# Shaping a minibinder around an arginine of a bacterial N-acetyltransferase

An arginine on a surface loop, followed by two glycines, is the landmark of this site on a bacterial N-acetyltransferase. Beside it, helices present hydrophobic side chains and further arginines. All structures and binding outcomes here are computed predictions, not measurements.

Target sequence: MPNLTIRPANLADAAVIAEYNRRLAWESEHVRLDEAVLLAGVTAGLEDPHKGFYTVAERGGEVVGQTLVTFEWSDWRNGWFWWIQSVYVREDARRGGVFRALYQHVQERATADPTVIGLRLYVEADNARAKQTYRSLGMTDTSYGLLEIYPLPGRAKHLGGLD

Starting minibinder: GEAALREVHYQMLAKLTLSDSDDEDDLVEALQEVVEEQGMPWISDEILRGVIRDDADPSLTDEQRAERFLARVNQ

Predicted structure:
């Protein structure tokens, strides 16, 4: 089998990252993303390291998986939480070590950076496979819930489709 | 009970998500470890192969996979 390479994403990856996030949103939440907004958002994220960073898994000259990390400053802890916002592995590349390799790469980078104090992610309440996957990798539940106002009054709702 | 079986099933799906092999015999061995750790060594290799094959079927949801697992265990 071709070797798996984990590498930083670049602008040439924008289209495949957008496509994988479109698939992820549908497969995990049955949400259809606005494709133009999504591509613009991925491009903006690739262009500005203060927003976060994308990592891709490449095998046989093809990107077969990706993940995004974004940042949360914790003044209480004088350090950064890294948020894993998505992990997606193309269907035909599953069971090839790609998911673990993407996660381990992020964890290794976080561990090597003394300003990073932890990893966090959201998981939908009904996604038991994802919860069990991340628990087996060492993550634990928190006591916090998530509350939001979205969209803010007068703002467009950019998640696609009717509510 | 059913709740325990559902929990073991999701542990098996997580193991498959993290796997670096698509060889069915390797996967059966990995899932045997999961069921042994959960006190269910009586779950047969045939049932484990069903879990592996259902996980590979993109037309199924995880809920459908769980229901199919439970049906096989209860036969």
């Amino acid at each position: 089998m071709p070797n798996l390479t984990i590498r930083p994403a670049n602008l040439a990856d924008a289209a495949v990252i957008a496509e994988y996030n479109r698939r992820l949103a549908w497969e995990s939440e049955h949400v259809r993303l606005d494709e133009a907004v999504l591509l613009a958002g991925v491009t903006a994220g690739l262009e500005d390291p203060h927003k976060g960073f994308y990592t891709v898994a490449e095998r046989g000259g093809e990107v077969v998986g990706q993940t995004l990390v974004t940042f949360e400053w914790s003044d209480w802890r004088n350090g950064w939480f890294w948020w894993i916002q998505s992990v997606y592995v193309r269907e035909d590349a599953r069971r090839g070590g790609v998911f673990r390799a993407l996660y381990q790469h992020v964890q290794e980078r976080a561990t090597a950076d003394p300003t990073v104090i932890g990893l966090r992610l959201y998981v939908e309440a009904d996604n038991a496979r994802a919860k069990q996957t991340y628990r087996s990798l060492g993550m634990t539940d928190t006591s916090y819930g998530l509350l939001e106002i979205y969209p803010l009054p007068g703002r467009a709702k950019h998640l696609g489709g009717l509510d | 009970g059913e709740a325990a079986l559902r929990e073991v099933h999701y542990q098996m799906l997580a193991k498959l998500t993290l796997s670096d092999s698509d060889d069915e015999d390797d996967l059966v061995e990995a899932l045997q470890e999961v069921v042994e750790e959960q006190g269910m060594p009586w779950i047969s290799d045939e049932i484990l192969r069903g879990v592996i094959r259902d996980d590979a079927d993109p037309s199924l949801t995880d809920e459908q996979r769980a229901e199919r697992f439970l049906a096989r265990v209860n036969q």

The landmark is the target's Arg95. The binder has 75 residues, so any higher number belongs to the target. Its helix 1 lies along the target's helices, the following loop runs beside Arg95 and Gly97, and helices 3 and 4 supply acidic side chains. Every replacement is in the binder, and each mutant is compared with the working design, the best one so far.

## Facing the target's Arg95 and Arg129

Asp55 to Tyr scores far below the starting design. Asp55, on helix 3, forms salt bridges with the target's Arg95 and Arg129, whereas the mutant has no reliable placement. A bulky, neutral ring probably cannot stand in for a carboxylate between positive charges.

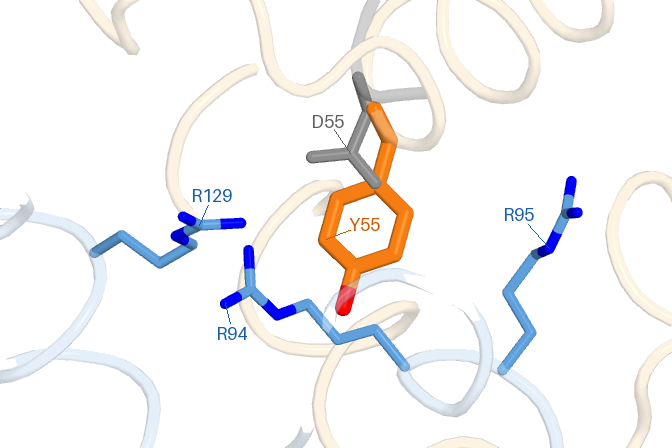
Asp55 to Tyr near the target's Arg95 and Arg129, with the old side chain gray, the new one orange and target residues blue. Only one of the repeated predictions is pictured each time, with dashes for its possible hydrogen bonds; only those that persist from model to model count as bonds in the text.

Leu13 to Ile, Ala56 to Lys and Asp62 to Glu together make binding much less likely, by the model. Originally, Leu13 rests against the target's Arg129, Asp62 pairs with its charge, and Ala56 grazes Arg95. The mutant cannot be docked convincingly. Lysine may repel Arg95, though the other replacements could also be responsible.

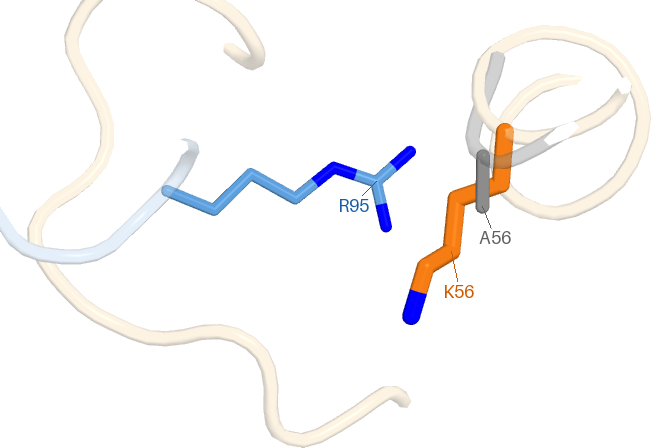
Ala56 to Lys beside the target's Arg95.

With Leu27 to Tyr, Ala56 to Ser and Arg65 to Gly, the modelled interface deteriorates sharply. Tyr27 keeps leucine's contact with the target's Arg95, Ser56 adds a hydrogen bond to it, and Gly65 removes a positive charge near Arg129. Those changes look harmless, but Asp22 stops packing against Arg95 and Pro58 leaves Glu91. Glycine might also weaken helix 4.

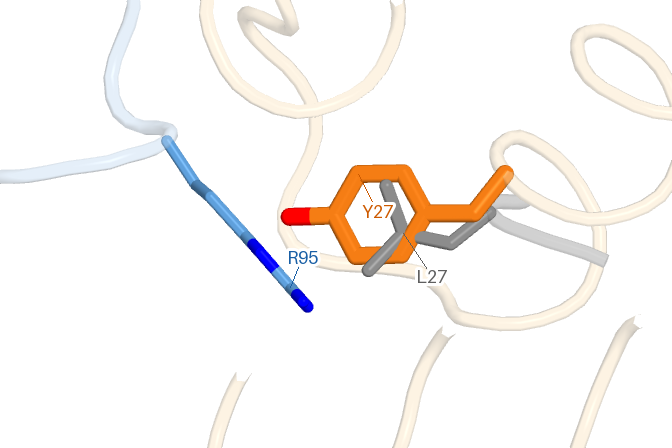
Leu27 to Tyr next to the target's Arg95.

## Helix 1 and the adjoining loop

Combining Ala14 to Glu, Leu18 to Asp and Arg65 to Asp is expected to hurt badly, and no dependable pose emerges. Ala14 normally sits against the target's Gln132 and Thr133, and Leu18 against Phe99, Arg100, Thr133 and Leu137. Burying charges there plausibly outweighs any relief of repulsion between Arg65 and Arg129.

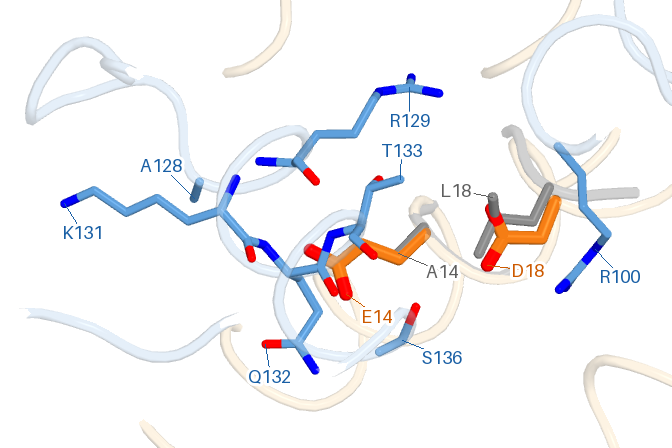
Leu18 to Asp and Ala14 to Glu, overlaid on the earlier pose, near the target's Arg100, Gln132 and Thr133.

Asp20 to Glu scores about level with the working design and is not kept. This loop residue goes from brushing the target's Arg95, Gly96 and Gly97 to resting on Gly97, while Asp22 gains a backbone hydrogen bond with Arg95. Extra contacts need not mean a better prediction.

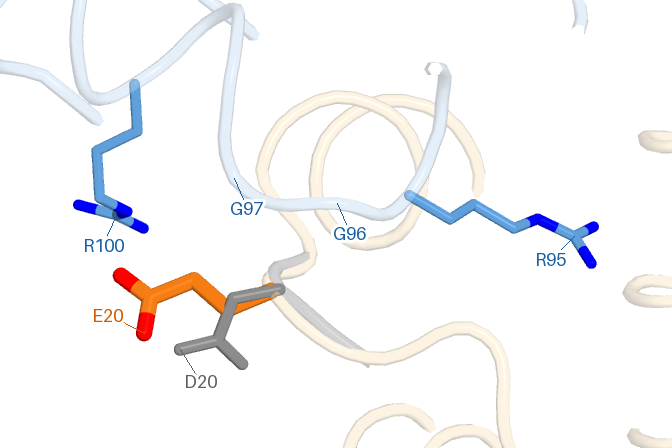
Asp20 to Glu beside the target's Arg95, Gly96 and Gly97.

Ala14 to Val is far less likely to bind, by the model. Alanine's methyl group fits against the target's Gln132 and Thr133; with valine, the binder's position becomes uncertain. There may be no room for a branched side chain.

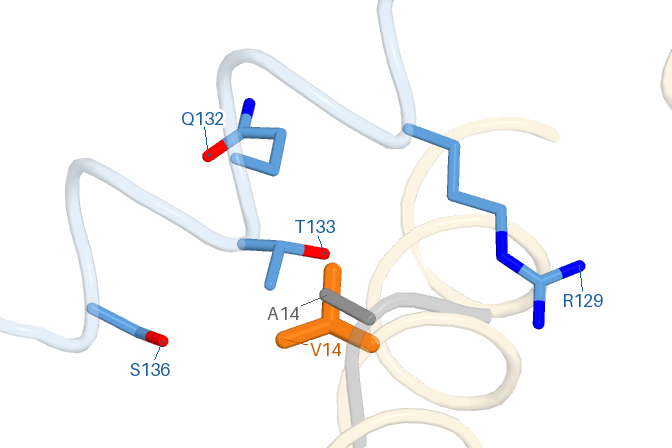
Ala14 to Val facing the target's Gln132 and Thr133.

The mutant carrying Ser19 to Trp, Asp22 to Tyr and Pro58 to Arg scores far lower. Trp19 preserves the backbone hydrogen bond to the target's Gly97, and Arg58 adds a salt bridge with Glu91. Tyr22 lies against Arg95 and Gly96 but gives up aspartate's salt bridge to Arg95. That loss, or crowding in the loop, may be the cost.

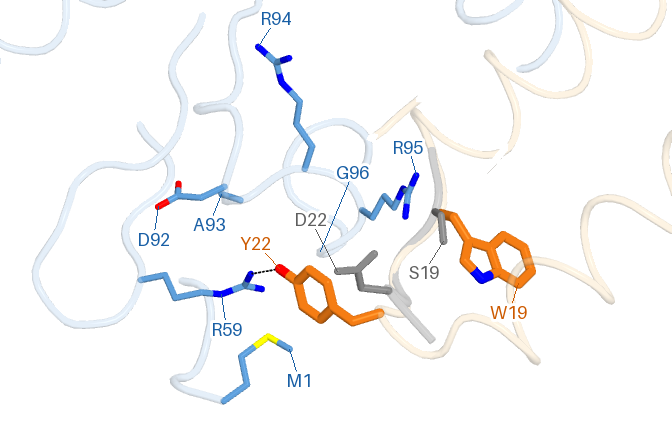
Asp22 to Tyr and Ser19 to Trp near the target's Arg95 and Gly96.

Ala14 to Thr is expected to hurt severely. Alanine's snug contact with the target's Gln132 and Thr133 gives way to an uncertain pose. Threonine is shaped like valine but polar, suggesting that bulk or branching is the problem.

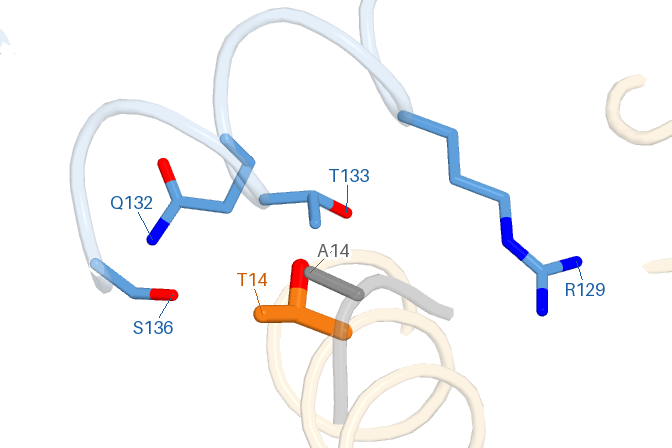
Ala14 to Thr facing the target's Gln132 and Thr133.

Tyr10 to Arg, Asp55 to Thr and Ala56 to Ile jointly score far below the working design, with no credible pose. They remove the ring lying on the target's Ala128 and the carboxylate bridging Arg95 and Arg129, and add bulk beside Arg95. The extra positive charge probably suits this basic surface poorly.

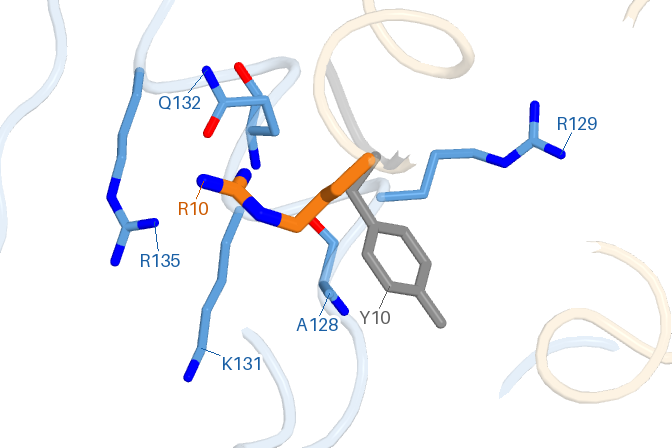
Tyr10 to Arg, overlaid on the earlier pose, near the target's Ala128, Arg129 and Gln132.

The modelled interface deteriorates greatly with Leu18 to Met, Ile52 to Val and Asp55 to Ala, and the binder has no settled placement. Methionine could in principle cover the target's Phe99 and Leu137, and valine retains the backbone through which Ile52 bonds to Arg95. Losing Asp55's salt bridges is therefore the likeliest cause, though it is not isolated here.

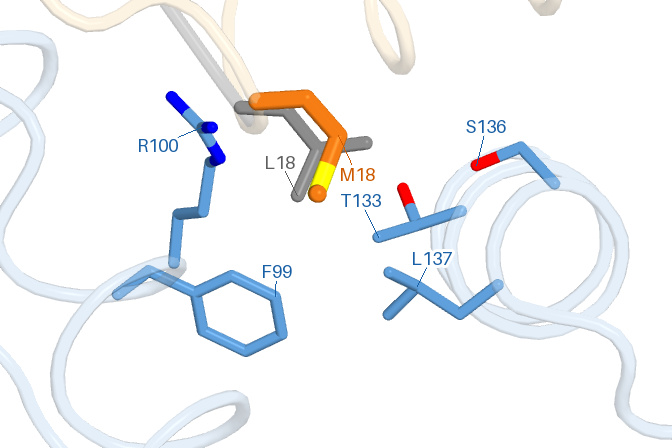
Leu18 to Met among the target's Phe99, Arg100, Thr133 and Leu137.

## Helix 3 and the Gln132 side of the site

Ala56 to Asp is expected to make little difference and is set aside. A glancing contact with the target's Arg95 becomes a salt bridge, while Pro58 loses touch with Glu91. Already paired with Asp22 and Asp55, Arg95 may gain little from another acid.

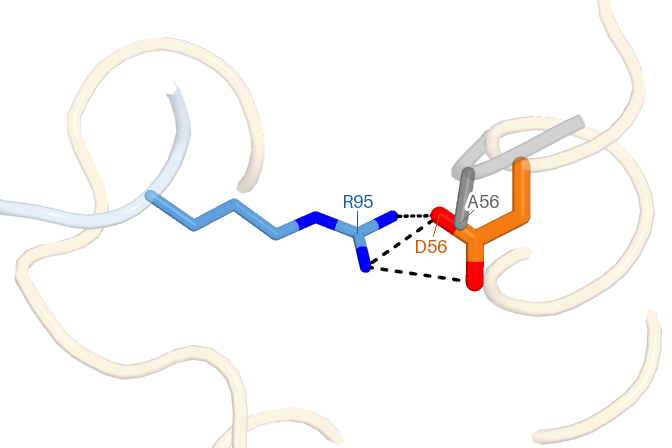
Ala56 to Asp beside the target's Arg95.

Tyr10 to Phe, Leu16 to Phe and Leu27 to Pro make a mutant much less likely to bind, by the model. Phe10 extends its contact from the target's Ala128 to Arg129, and Phe16 settles against Arg95. However, Pro27 abandons Arg95, which also loses Asp22's packing and Ile52's backbone hydrogen bond. Proline may distort helix 2, outweighing gains along helix 1.

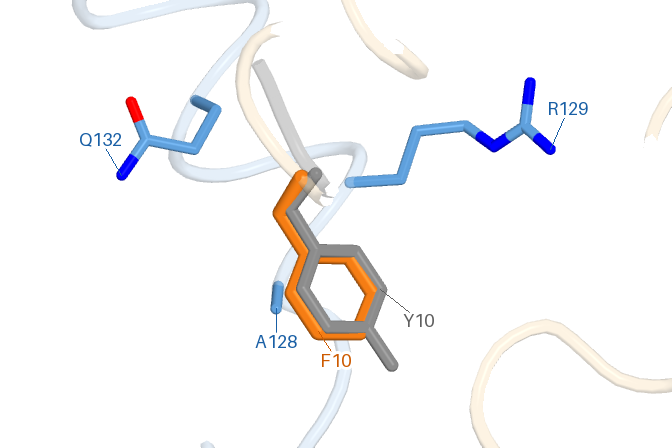
Tyr10 to Phe near the target's Ala128, Arg129 and Gln132.

Gln11 to Met scores above the starting design and becomes the working design. Both side chains lie against the target's Gln132, so the contacts do not explain the gain. Methionine may cover the nonpolar stem of that glutamine better.

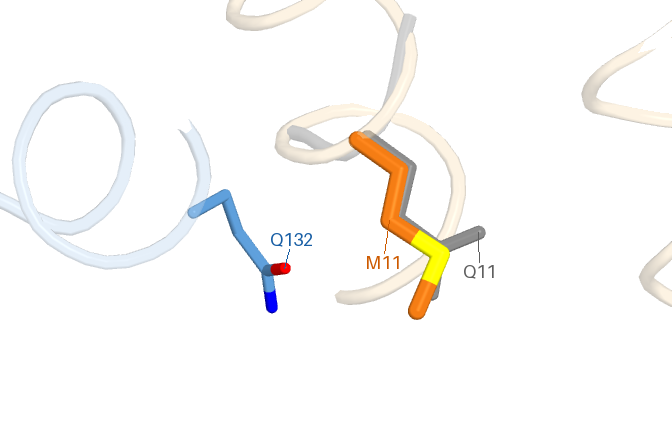
Gln11 to Met against the target's Gln132.

With Ala14 to Gly, Ser19 to Ala and Ile52 to Ala, the modelled interface improves, and all are carried forward. Gly14 leaves the target's Gln132 and only skims Arg129 and Thr133. Ala19 now rests against Arg95, keeping serine's backbone bond to Gly97 but not to Gly96, while Ala52 retains its backbone bond to Arg95. Leu13 gains a backbone hydrogen bond to Arg129, and Thr17 reaches Thr133. Glycine may let helix 1 sit closer, but the credit cannot be divided.

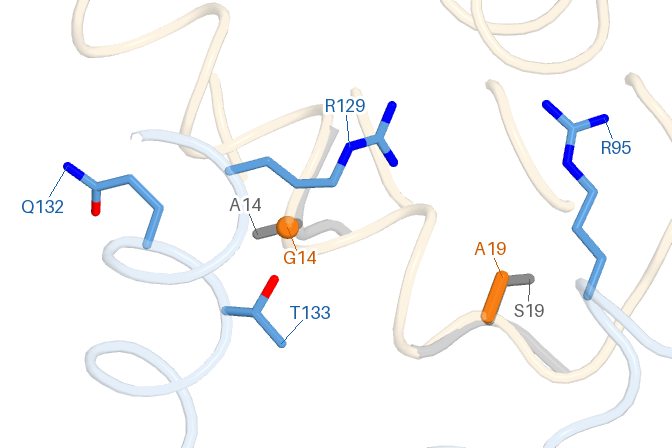
Ser19 to Ala and Ala14 to Gly near the target's Arg95, Arg129 and Thr133.

## The rim around Arg95 and the nearby helices

Ser21 to Met, Ala52 to Tyr and Asp55 to Tyr are together expected to hurt heavily. Positions 21 and 52 lose their backbone hydrogen bonds with the target's Arg95, and Tyr55 merely leans on it, without either salt bridge. Leu13 and Thr17 also lose their hydrogen bonds to Arg129. Tyr55 was damaging alone, making it the leading suspect.

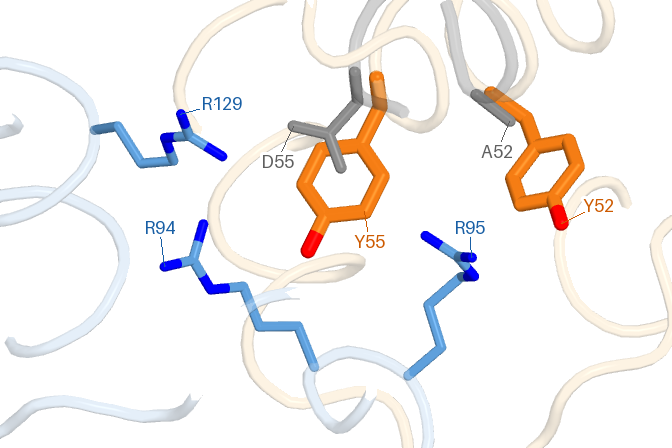
Asp55 to Tyr and Ala52 to Tyr near the target's Arg95 and Arg129.

Ala3 to Glu, His9 to Phe and Ala52 to Gln give a mutant more likely to bind, by the model, and it becomes the working design. Gln52 adds a side-chain hydrogen bond to the target's Arg95 alongside the backbone one, although Asp22's salt bridge disappears. Positions 3 and 9 make no lasting target contact before or after, but could contribute through the binder's fold.

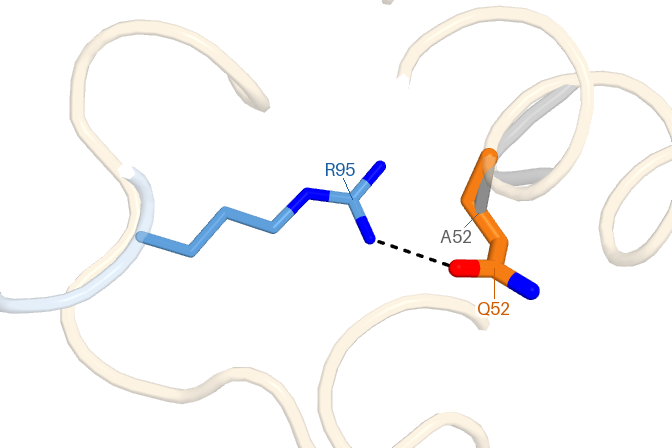
Ala52 to Gln beside the target's Arg95.

Leu18 to Glu, Leu27 to Lys and Gln52 to Asp score far below the working design. Glu18 forms a salt bridge with the target's Arg100 and a hydrogen bond with Ser136, and Asp52 pairs with Arg95. Yet Glu18 puts charge against Phe99 and Leu137, Lys27 replaces packing on Arg95 with a like charge, and Ala19 and Ser21 lose contacts there. These costs seem to dominate.

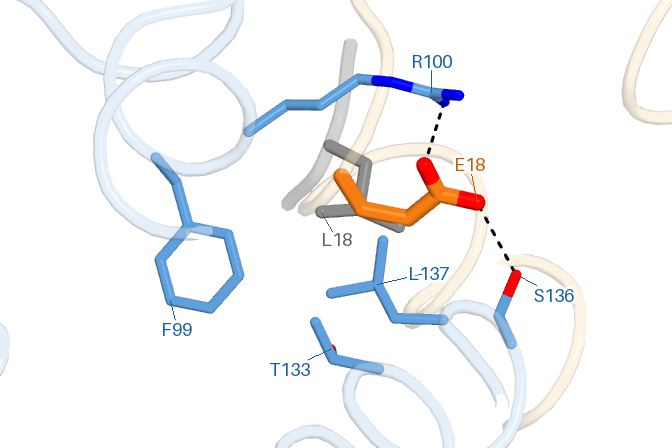
Leu18 to Glu among the target's Phe99, Arg100, Ser136 and Leu137.

The modelled interface deteriorates steeply with Leu13 to Met, Asp20 to Asn and Leu27 to Tyr. Met13 stays on the target's Arg129, adding a backbone hydrogen bond, and Asn20 settles on Gly96. But Tyr27 scarcely reaches Arg95, which loses Asp22's packing and Gln52's hydrogen bonds. The larger ring may disturb this cluster.

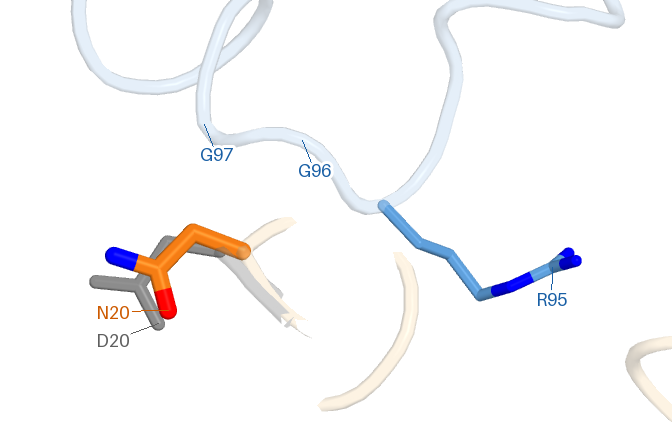
Asp20 to Asn beside the target's Arg95, Gly96 and Gly97.

## What the site asks of a binder

The best design carries Glu3, Phe9, Met11, Gly14, Ala19 and Gln52. It scores far above the start, and its interface is predicted with confidence.

Final sequence: GEEALREVFYMMLGKLTLADSDDEDDLVEALQEVVEEQGMPWISDEILRGVQRDDADPSLTDEQRAERFLARVNQ

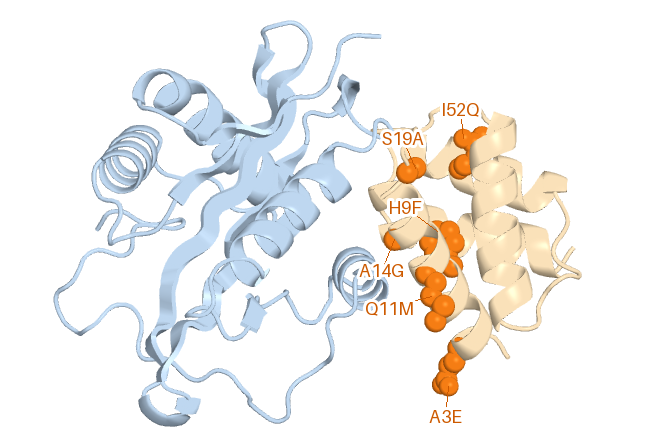
The final complex, with the target pale blue, the binder pale orange and side chains that differ from the start as orange spheres.

The predictions favor aspartate at binder position 55, bridging the target's Arg95 and Arg129, with Asp62 also facing Arg129. Along helix 1, they favor methionine at 11 against Gln132, glycine or alanine at 14, and retaining Thr17 and Leu18 over Phe99 and Thr133. Around Arg95, the best design uses the backbone of Ala19 and Ser21, packing from Leu27 and hydrogen bonds from Gln52.

The predictions most clearly disfavor branching at 14 and tyrosine at 55. Less certainly, because these came in combinations, they argue against charge at 18, replacing Leu27, and adding positive charge near the target's arginines.